# Fitting an antibody to an acidic face of a DUF5666 protein

How does an antibody grip a surface where carboxylates, which are costly to pull out of water, lie among tyrosines and nonpolar side chains? That is the problem posed by this site on a DUF5666 domain-containing protein from Ectothiorhodospiraceae.

Target sequence: MRGTVTLFNSEDGVAAVETEHGEFTVLGIMDDDAVAVGDIITGDLESLDYQVMNNETRGVSLSVYVEDTELPLEEAEQKLQ

Starting antibody Fv: VH: QVQLQESGPGLVKPSETLSLTCTVSGFSIAFFDLHWVRQAPGKGLEWLGVIKKDGSTSYNTPFTSRLTISVDTSKNQFSLKLSSVTAADTAVYYCARELAMLFDHWGQGTLVTVSS VL: EIVLTQSPDFQSVTPKEKVTITCRASQSVGGYLHWYQQKPDQSPKLLIKHAAYRASGIPSRFSGSGSGTDFTLTINSLEAEDAATYYCQQSYTLPYTFGQGTKLEIK

Co-folded model of the target and the binder:
């Protein structure tokens, strides 16, 4: 499954990824400098817990904790403030 | 900016109820799991409990009969009530937000002294 | 309940030296182990997330390692500002628990 990083809070290390279904996944990002807004992420964006995904834009693996899946935009925005 | 701030009486008499409020700004409490942690003077951190975004609560075992955590979404506040306090409940009390399994933001803490 | 036991309880350290703090869990917590730094009269500050990953803004002299039951926090070249108490914390299962703390002082 593929998604686009729509929001990123670098201080808290969290990102919101808009999936190809138009819903949002909130990720805790483990690695420094591993994402930016606009990056394309592939992985299981609809399952919770620890995962290794791919940042296709940067060509790197992405260690994440999936906090929430299938959120509406407004809830994802609240998580990323 | 994300901020949490504890408030309430700094002095509580033994056998009474300790009551604290955490006022938050920069986020809506409706979307986060919210915790209370305390620290007795010169001692370590002790997790007290959580109120989850779905409204359910979980309390540390020693406190299950005395502790209530609740939310007031309209005021963007959550609160702690600890009944039947003793001198052993003297501590700095922290509220904290959980995100991605982490306490990412903490309040400044408020000292509550239990003394007659 | 999962008990976290830190070692040492206290250490007085010369600047520039390497410091190692351990945290042992009474049962496996996987990677759900985090480290906090607390300076006097301050709230705890997230230092290492998920065993091995520095929180935003944390200097590279801090590192974490381990999984399961045995975890280590390392400060590779101690600075005076690192004088603090350090806590491990598990989020594998409720109730969440903290280690008893390790106090570092500067000689």
């Amino acid at each position: 499954m593929r998604g686009t990083v729509t929001l990123f809070n670098s201080e808290d290390g969290v990102a919101a990824v808009e999936t190809e279904h138009g819903e949002f996944t909130v990720l805790g990002i483990m690695d420094d400098d591993a994402v930016a807004v606009g990056d394309i992420i592939t992985g299981d964006l609809e399952s919770l817990d620890y995962q290794v995904m791919n940042n296709e834009t940067r060509g790197v693996s992405l260690s994440v904790y999936v906090e929430d899946t299938e959120l509406p935009l407004e809830e994802a925005e609240q998580k990323l403030q | 900016q994300v901020q949490l701030q504890e408030s309430g009486p700094g002095l509580v008499k033994p056998s009474e109820t300790l009551s604290l409020t955490c006022t938050v700004s920069g986020f809506s409490i409706a979307f986060f799991d919210l915790h209370w942690v305390r620290q007795a003077p010169g001692k370590g951190l002790e997790w007290l409990g959580v109120i989850k975004k779905d409204g359910s609560t979980s309390y540390n075992t020693p406190f299950t009969s005395r502790l209530t955590i609740s939310v007031d979404t309209s005021k963007n506040q959550f609160s702690l009530k600890l009944s039947s306090v003793t001198a052993a409940d003297t501590a700095v009390y922290y509220c904290a937000r959980e995100l991605a399994m982490l306490f990412d933001h903490w309040g400044q803490g408020t000292l509550v002294t239990v003394s007659s | 309940e999962i008990v976290l036991t830190q070692s040492p309880d206290f250490q007085s350290v010369t600047p520039k030296e390497k410091v190692t703090i351990t945290c042992r869990a009474s049962q496996s917590v996987g990677g759900y182990l985090h480290w906090y730094q607390q300076k006097p009269d301050q709230s705890p500050k997230l230092l290492i997330k998920h065993a091995a990953y520095r929180a935003s803004g944390i200097p590279s002299r801090f590192s974490g390692s381990g999984s399961g039951t045995d975890f280590t926090l390392t400060i590779n070249s101690l600075e005076a500002e690192d004088a603090a108490t350090y806590y491990c914390q598990q989020s594998y299962t409720l109730p969440y628990t903290f280690g008893q703390g390790t106090k570092l002082e500067i000689k």

Antibody residues are marked HC (heavy chain) or LC (light chain) and numbered sequentially along each chain; unmarked residues belong to the target. Each mutation is made on the best design so far, called the working design, and compared with it. All structures and binding effects here are computed, not measured.

## 1. HC H105K

How does HC H105K compare with the starting design in affinity?

Prediction: It matches it closely. In CDR-H3, the histidine hydrogen-bonds to target D12, and lysine makes a salt bridge there instead. Trading one polar contact for another seems to gain little, so histidine stays.

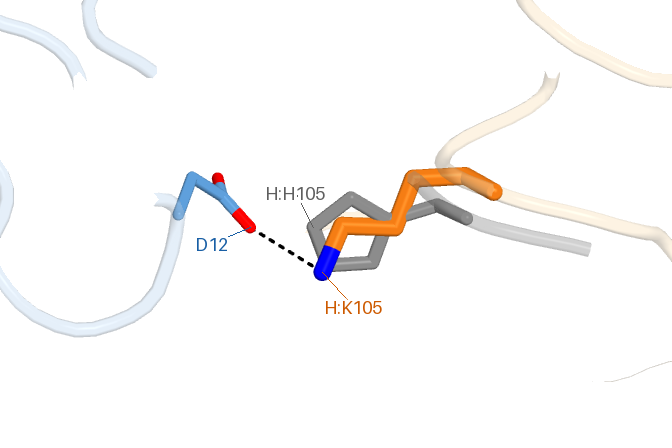
HC H105K beside target D12, with the old side chain gray, the new one orange and the target blue. These views use one predicted model apiece and draw its polar contacts as dashes; the text goes by what most predictions agree on, which may be fewer bonds.

## 2. HC S28Y

How would HC S28Y change engagement with the target?

Prediction: Engagement stays about the same. This CDR-H1 position keeps its backbone hydrogen bond to Q78, and the new ring rests against that residue. HC L99 gains contact with K79, while HC H105 loses its bond to D12. These changes may offset each other, and serine remains.

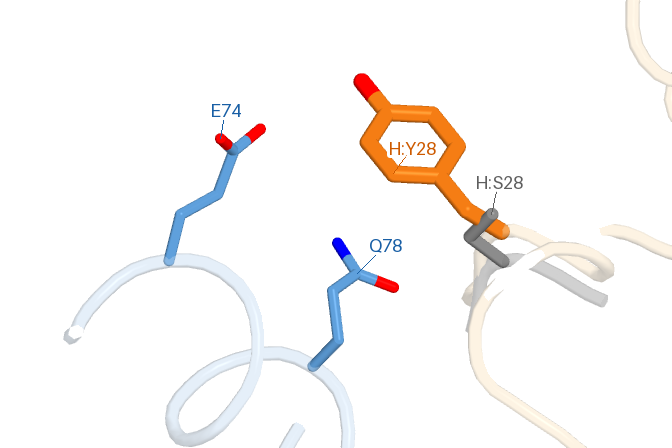
HC S28Y with target E74 and Q78.

## 3. HC R97I

Does HC R97I make this a better binder?

Prediction: No, a far worse one. The CDR-H3 arginine forms a salt bridge with D12, which isoleucine cannot supply. The variant cannot be placed reliably on the target, so blaming the missing charge pair is only an inference. Arginine stays.

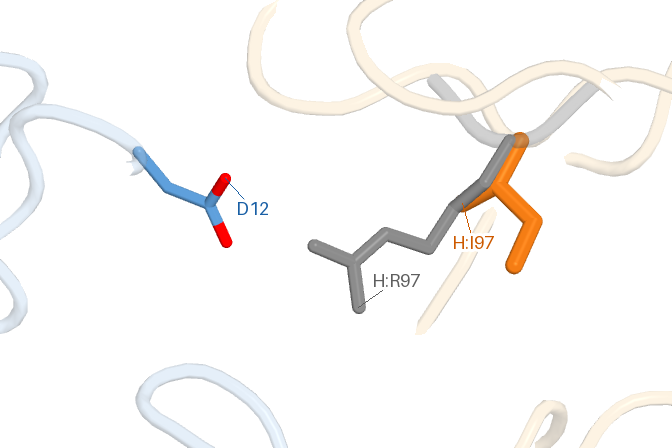
HC R97I laid onto the earlier design's pose, with target D12.

## 4. HC A100V

HC A100V: keep or toss?

Prediction: Keep; modelled binding improves greatly. The CDR-H3 alanine offers just a backbone hydrogen bond to E67. Valine preserves it and also nestles against G28, Y65 and E67 on the target's strands. Its branched side chain probably fills space that alanine leaves empty. This becomes the working design.

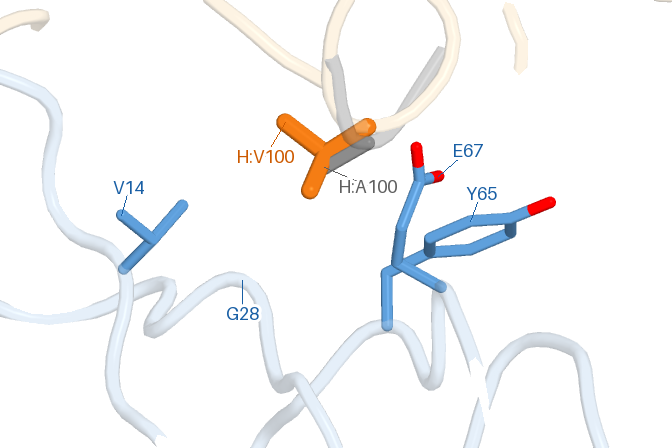
HC A100V among target V14, G28, Y65 and E67.

## 5. LC Y32F

Should we expect LC Y32F to boost binding?

Prediction: No, expect a decline. Either ring at this CDR-L1 position lies against Y50 and Y65, but phenylalanine lacks the hydroxyl to hydrogen-bond with D49. HC V100 also loses its packing against E67. The hydroxyl appears useful as a partner for the carboxylate, so tyrosine stays.

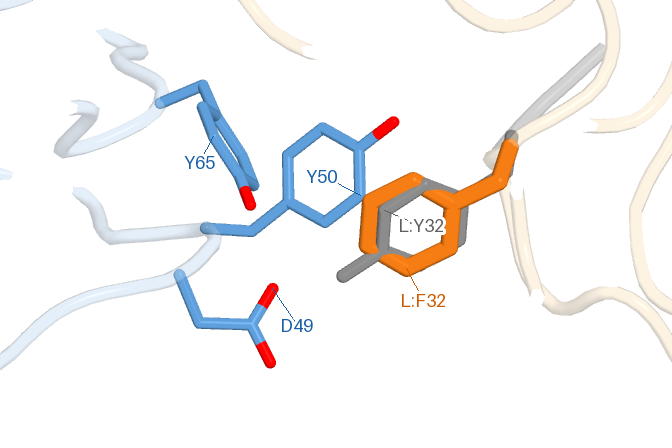
LC Y32F with target D49, Y50 and Y65.

## 6. LC Y53L

How does LC Y53L compare with the working design in affinity?

Prediction: It falls short and is dropped. The CDR-L2 tyrosine covers M30 and D31 in a target loop, whereas leucine reaches only M30. Elsewhere, contacts form with the target's helix, but the HC R97 bridge to D12 and the HC L99 contact with V14 disappear. The ring may help seat the whole antibody.

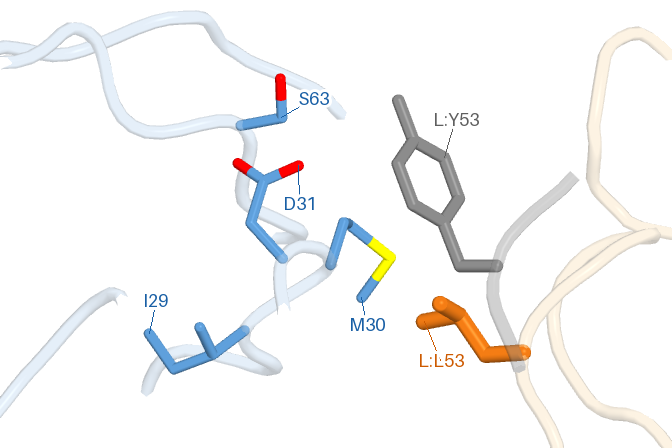
LC Y53L with target I29, M30, D31 and S63.

## 7. HC K53H

What would HC K53H do to engagement with the target?

Prediction: It leaves engagement essentially unchanged. The CDR-H2 lysine pairs with D68 but also sits near the positive K79, while histidine makes no lasting contact. Removing an attraction and a repulsion together plausibly cancels out. The working design keeps lysine.

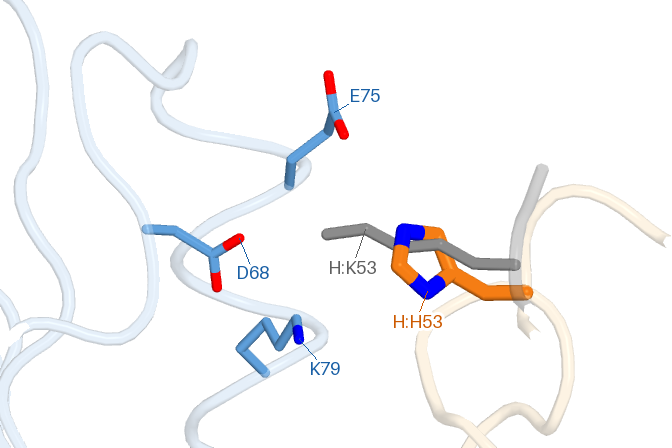
HC K53H with target D68, E75 and K79.

## 8. LC K49Y

Does LC K49Y make the antibody a better binder?

Prediction: No, a much worse one. This framework lysine hydrogen-bonds to the I29 backbone and leans on M30; tyrosine merely grazes D12 and G13. HC R97 loses D12, and HC L99 loses V14 and E67, despite new heavy-chain contacts with E75, Q78 and Q81. A bulky ring seems to fit poorly in place of the slender lysine, which stays.

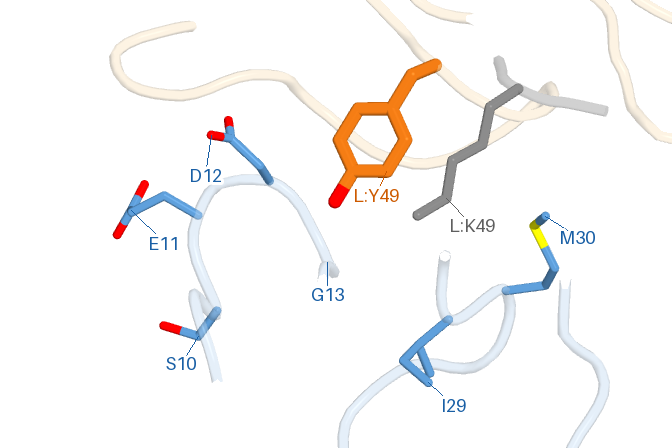
LC K49Y with target D12, G13, I29 and M30.

## 9. LC Y53W

LC Y53W: keep or toss?

Prediction: Toss; computed binding worsens sharply. Tryptophan retains M30 but contacts S63 instead of D31, and HC V100 comes away from G28. An aromatic ring alone is apparently not enough, and tyrosine's particular shape may matter.

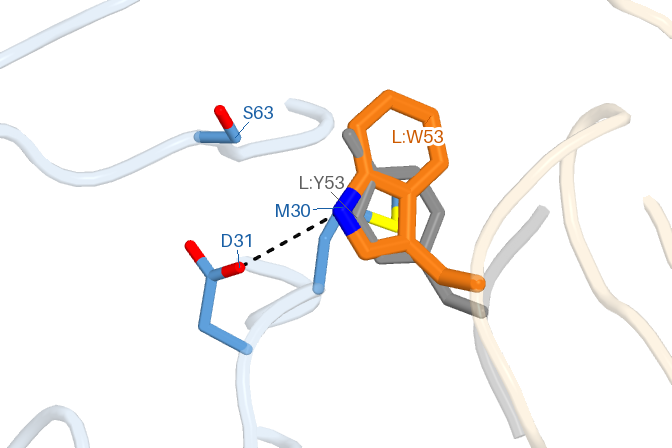
LC Y53W with target M30, D31 and S63.

## 10. LC Y53I

Is LC Y53I likely to boost binding?

Prediction: No, a decline is expected. Like leucine, isoleucine holds M30 and gives up D31. The heavy chain again gains helix contacts while losing the D12 salt bridge and HC L99's contact with V14. This suggests that a branched hydrocarbon cannot stand in for tyrosine, which remains.

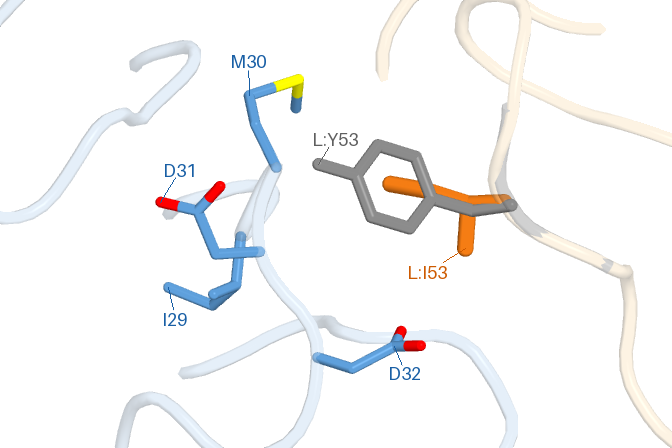
LC Y53I with target I29, M30, D31 and D32, the old binder laid onto the new pose.

## 11. HC G26A

How does the affinity of HC G26A compare with that of the working design?

Prediction: The two are closely matched. Glycine and alanine at this CDR-H1 position both only brush Q81, the target's last residue. The added methyl seems to find nothing to bury, and it is not carried forward.

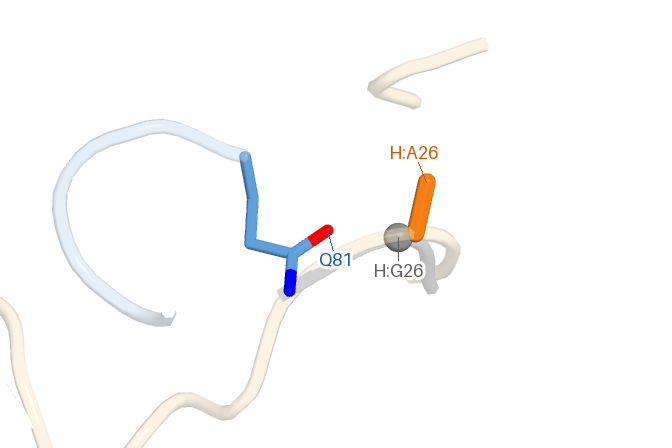
HC G26A near target Q81.

## 12. HC F32Q

How would HC F32Q alter engagement with the target?

Prediction: It weakens engagement. The CDR-H1 phenylalanine lies against Q78 and K79 on the helix, which glutamine hardly reaches. Although those target residues have polar tips, their carbon stems probably suit a broad nonpolar ring better than a flexible amide. Phenylalanine stays.

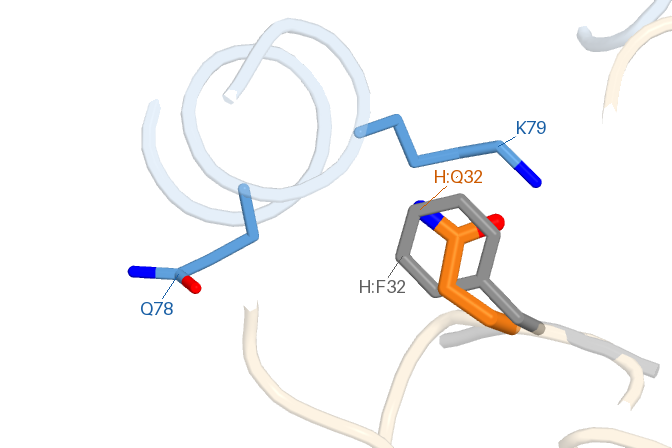
HC F32Q with target Q78 and K79.

## 13. LC Y53M

Does LC Y53M give a better binder?

Prediction: No, a far worse one. Methionine touches I29 and M30 but leaves D31. Helix contacts appear, while the HC R97 bridge to D12 breaks and CDR-H3 loses packing against V14 and G28. A flexible chain apparently cannot reproduce tyrosine's fit either, so the mutation is dropped.

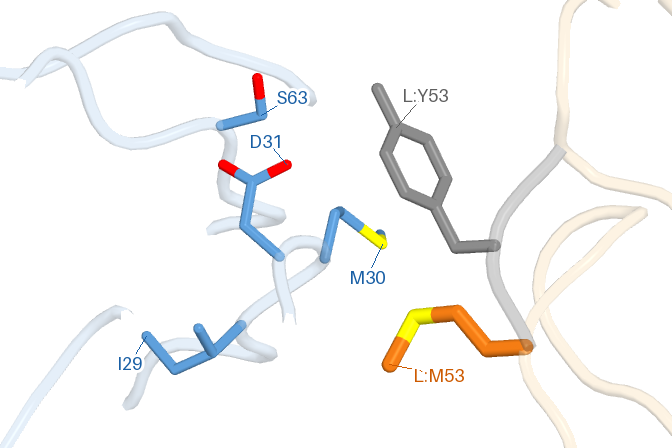
LC Y53M with target I29, M30, D31 and S63.

## 14. LC G31L

LC G31L: keep or toss?

Prediction: Keep; modelled binding improves. The CDR-L1 glycine hydrogen-bonds to Y50 through its backbone. Leucine retains that bond and lays its side chain against the same tyrosine, probably burying more nonpolar surface. It joins HC A100V in the working design.

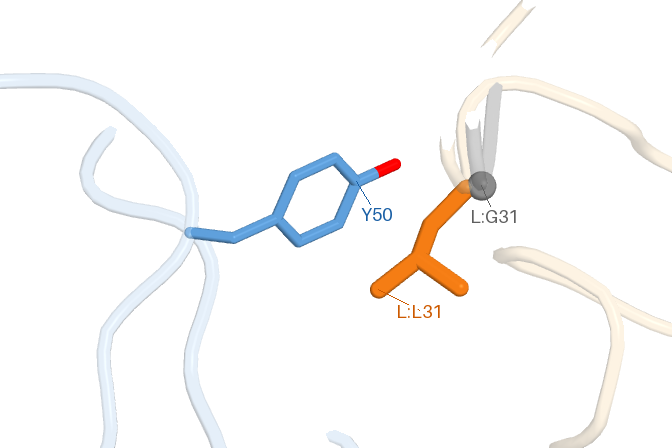
LC G31L beside target Y50.

## 15. HC D104N

Should we expect HC D104N to boost binding?

Prediction: Yes, a boost is likely. The CDR-H3 aspartate puts a negative charge close to D12. Asparagine is similar in size but neutral, and makes only glancing contact, so the gain probably comes from relieving repulsion. The working design takes on this mutation too.

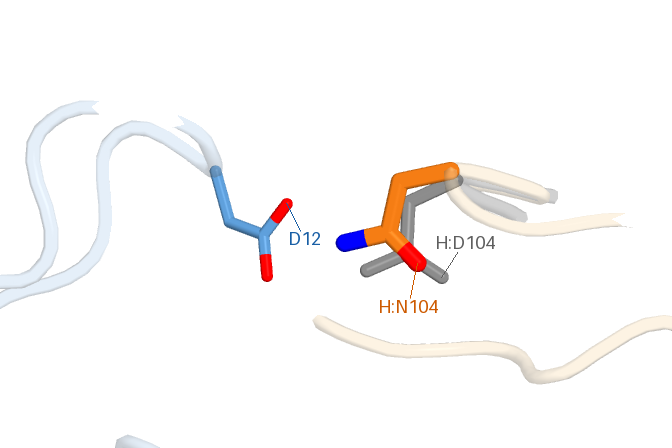
HC D104N near target D12.

## 16. LC Y53T

Where does LC Y53T stand against the working design in affinity?

Prediction: It falls short. Threonine contacts M30 and hydrogen-bonds to its backbone, but loses D31. LC K49 leaves I29 and M30 for the D12 backbone, and LC R54 gains a salt bridge with D32. The new polar contacts seemingly fail to repay those losses, so tyrosine stays.

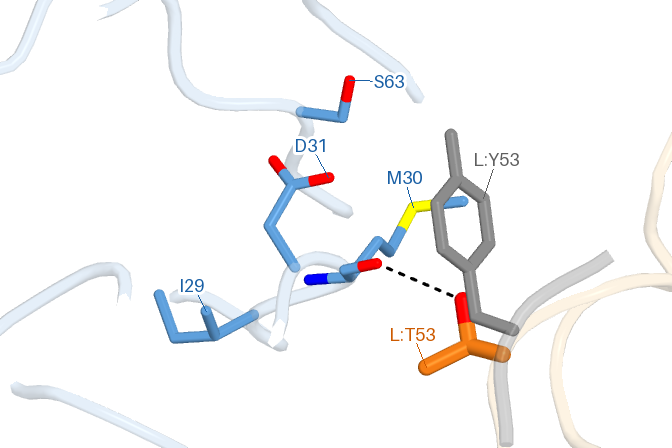
LC Y53T with target I29, M30, D31 and S63.

## 17. HC G26Q

How would HC G26Q affect engagement with the target?

Prediction: Engagement hardly changes. Despite its length and polar amide, glutamine only skims Q81, as glycine and alanine do. The position appears peripheral to the interface, and glycine remains.

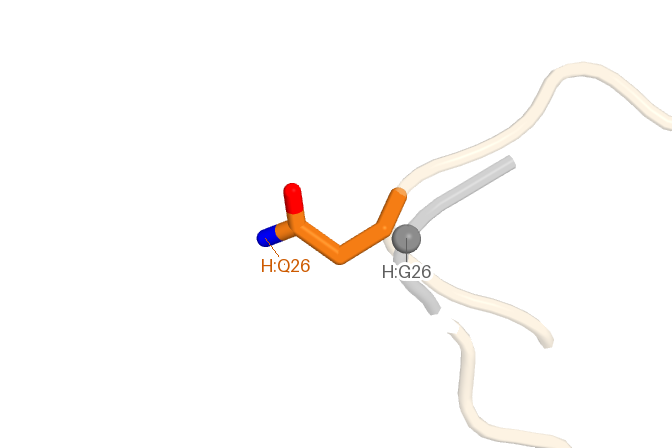
HC G26Q, with no target residue close enough to be drawn.

## 18. HC R97N

Does HC R97N make this a better binder?

Prediction: No, a worse one. In the working design, arginine both pairs with D12 and hydrogen-bonds to the Q81 backbone. Asparagine sustains neither contact, and LC Y53 slips off D31. Together with the isoleucine result, this suggests a need for arginine's reach, charge or both. Arginine stays.

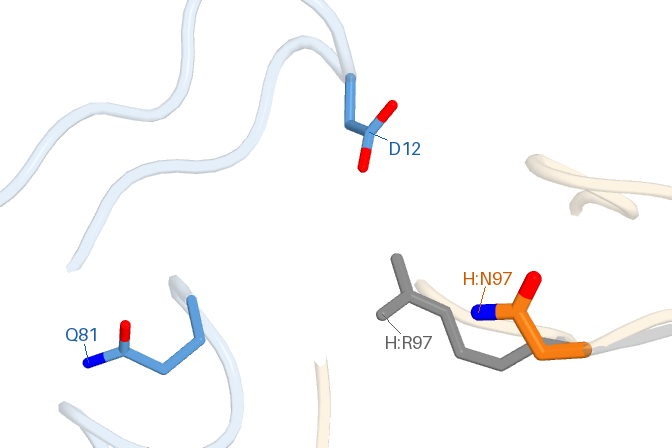
HC R97N with target D12 and Q81.

## The best design

The best design carries HC A100V + LC G31L + HC D104N. It is predicted to bind far better than the starting antibody, and its interface is modelled with confidence.

Final sequences: VH: QVQLQESGPGLVKPSETLSLTCTVSGFSIAFFDLHWVRQAPGKGLEWLGVIKKDGSTSYNTPFTSRLTISVDTSKNQFSLKLSSVTAADTAVYYCARELVMLFNHWGQGTLVTVSS VL: EIVLTQSPDFQSVTPKEKVTITCRASQSVGLYLHWYQQKPDQSPKLLIKHAAYRASGIPSRFSGSGSGTDFTLTINSLEAEDAATYYCQQSYTLPYTFGQGTKLEIK

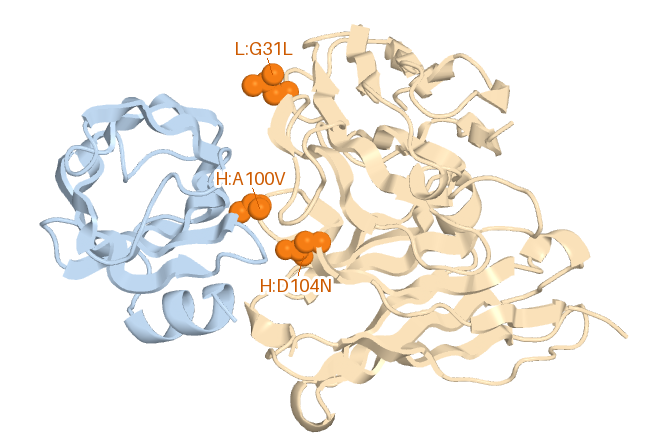
The final complex, with the target pale blue, the antibody pale orange and the side chains that differ from the start as orange spheres.

## What this target wants from a binder

The predictions favor added nonpolar packing where a backbone hydrogen bond already holds the antibody close: valine at HC 100 against G28, Y65 and E67, and leucine at LC 31 against Y50. This is no universal rule, since a ring at HC 28 brings no clear gain. Around target D12, they favor a long, positive arginine at HC 97 and neutral asparagine over aspartate at HC 104.

They also favor keeping phenylalanine at HC 32 against the helix, tyrosine at LC 32 with its hydroxyl for D49, and lysine at LC 49 against I29 and M30. At LC 53, tyrosine is the only residue tested that covers both M30 and D31, although the contacts do not fully explain why some replacements cost more than others.

The changes to avoid, on these predictions, are replacing LC Y53, putting a bulky ring at LC 49, removing the LC Y32 hydroxyl or the HC F32 ring, and giving up HC R97. The mutations tried at HC 26, HC 53 and HC 105 make little computed difference, a reminder that even on an acidic surface, the value of a salt bridge depends on its surroundings.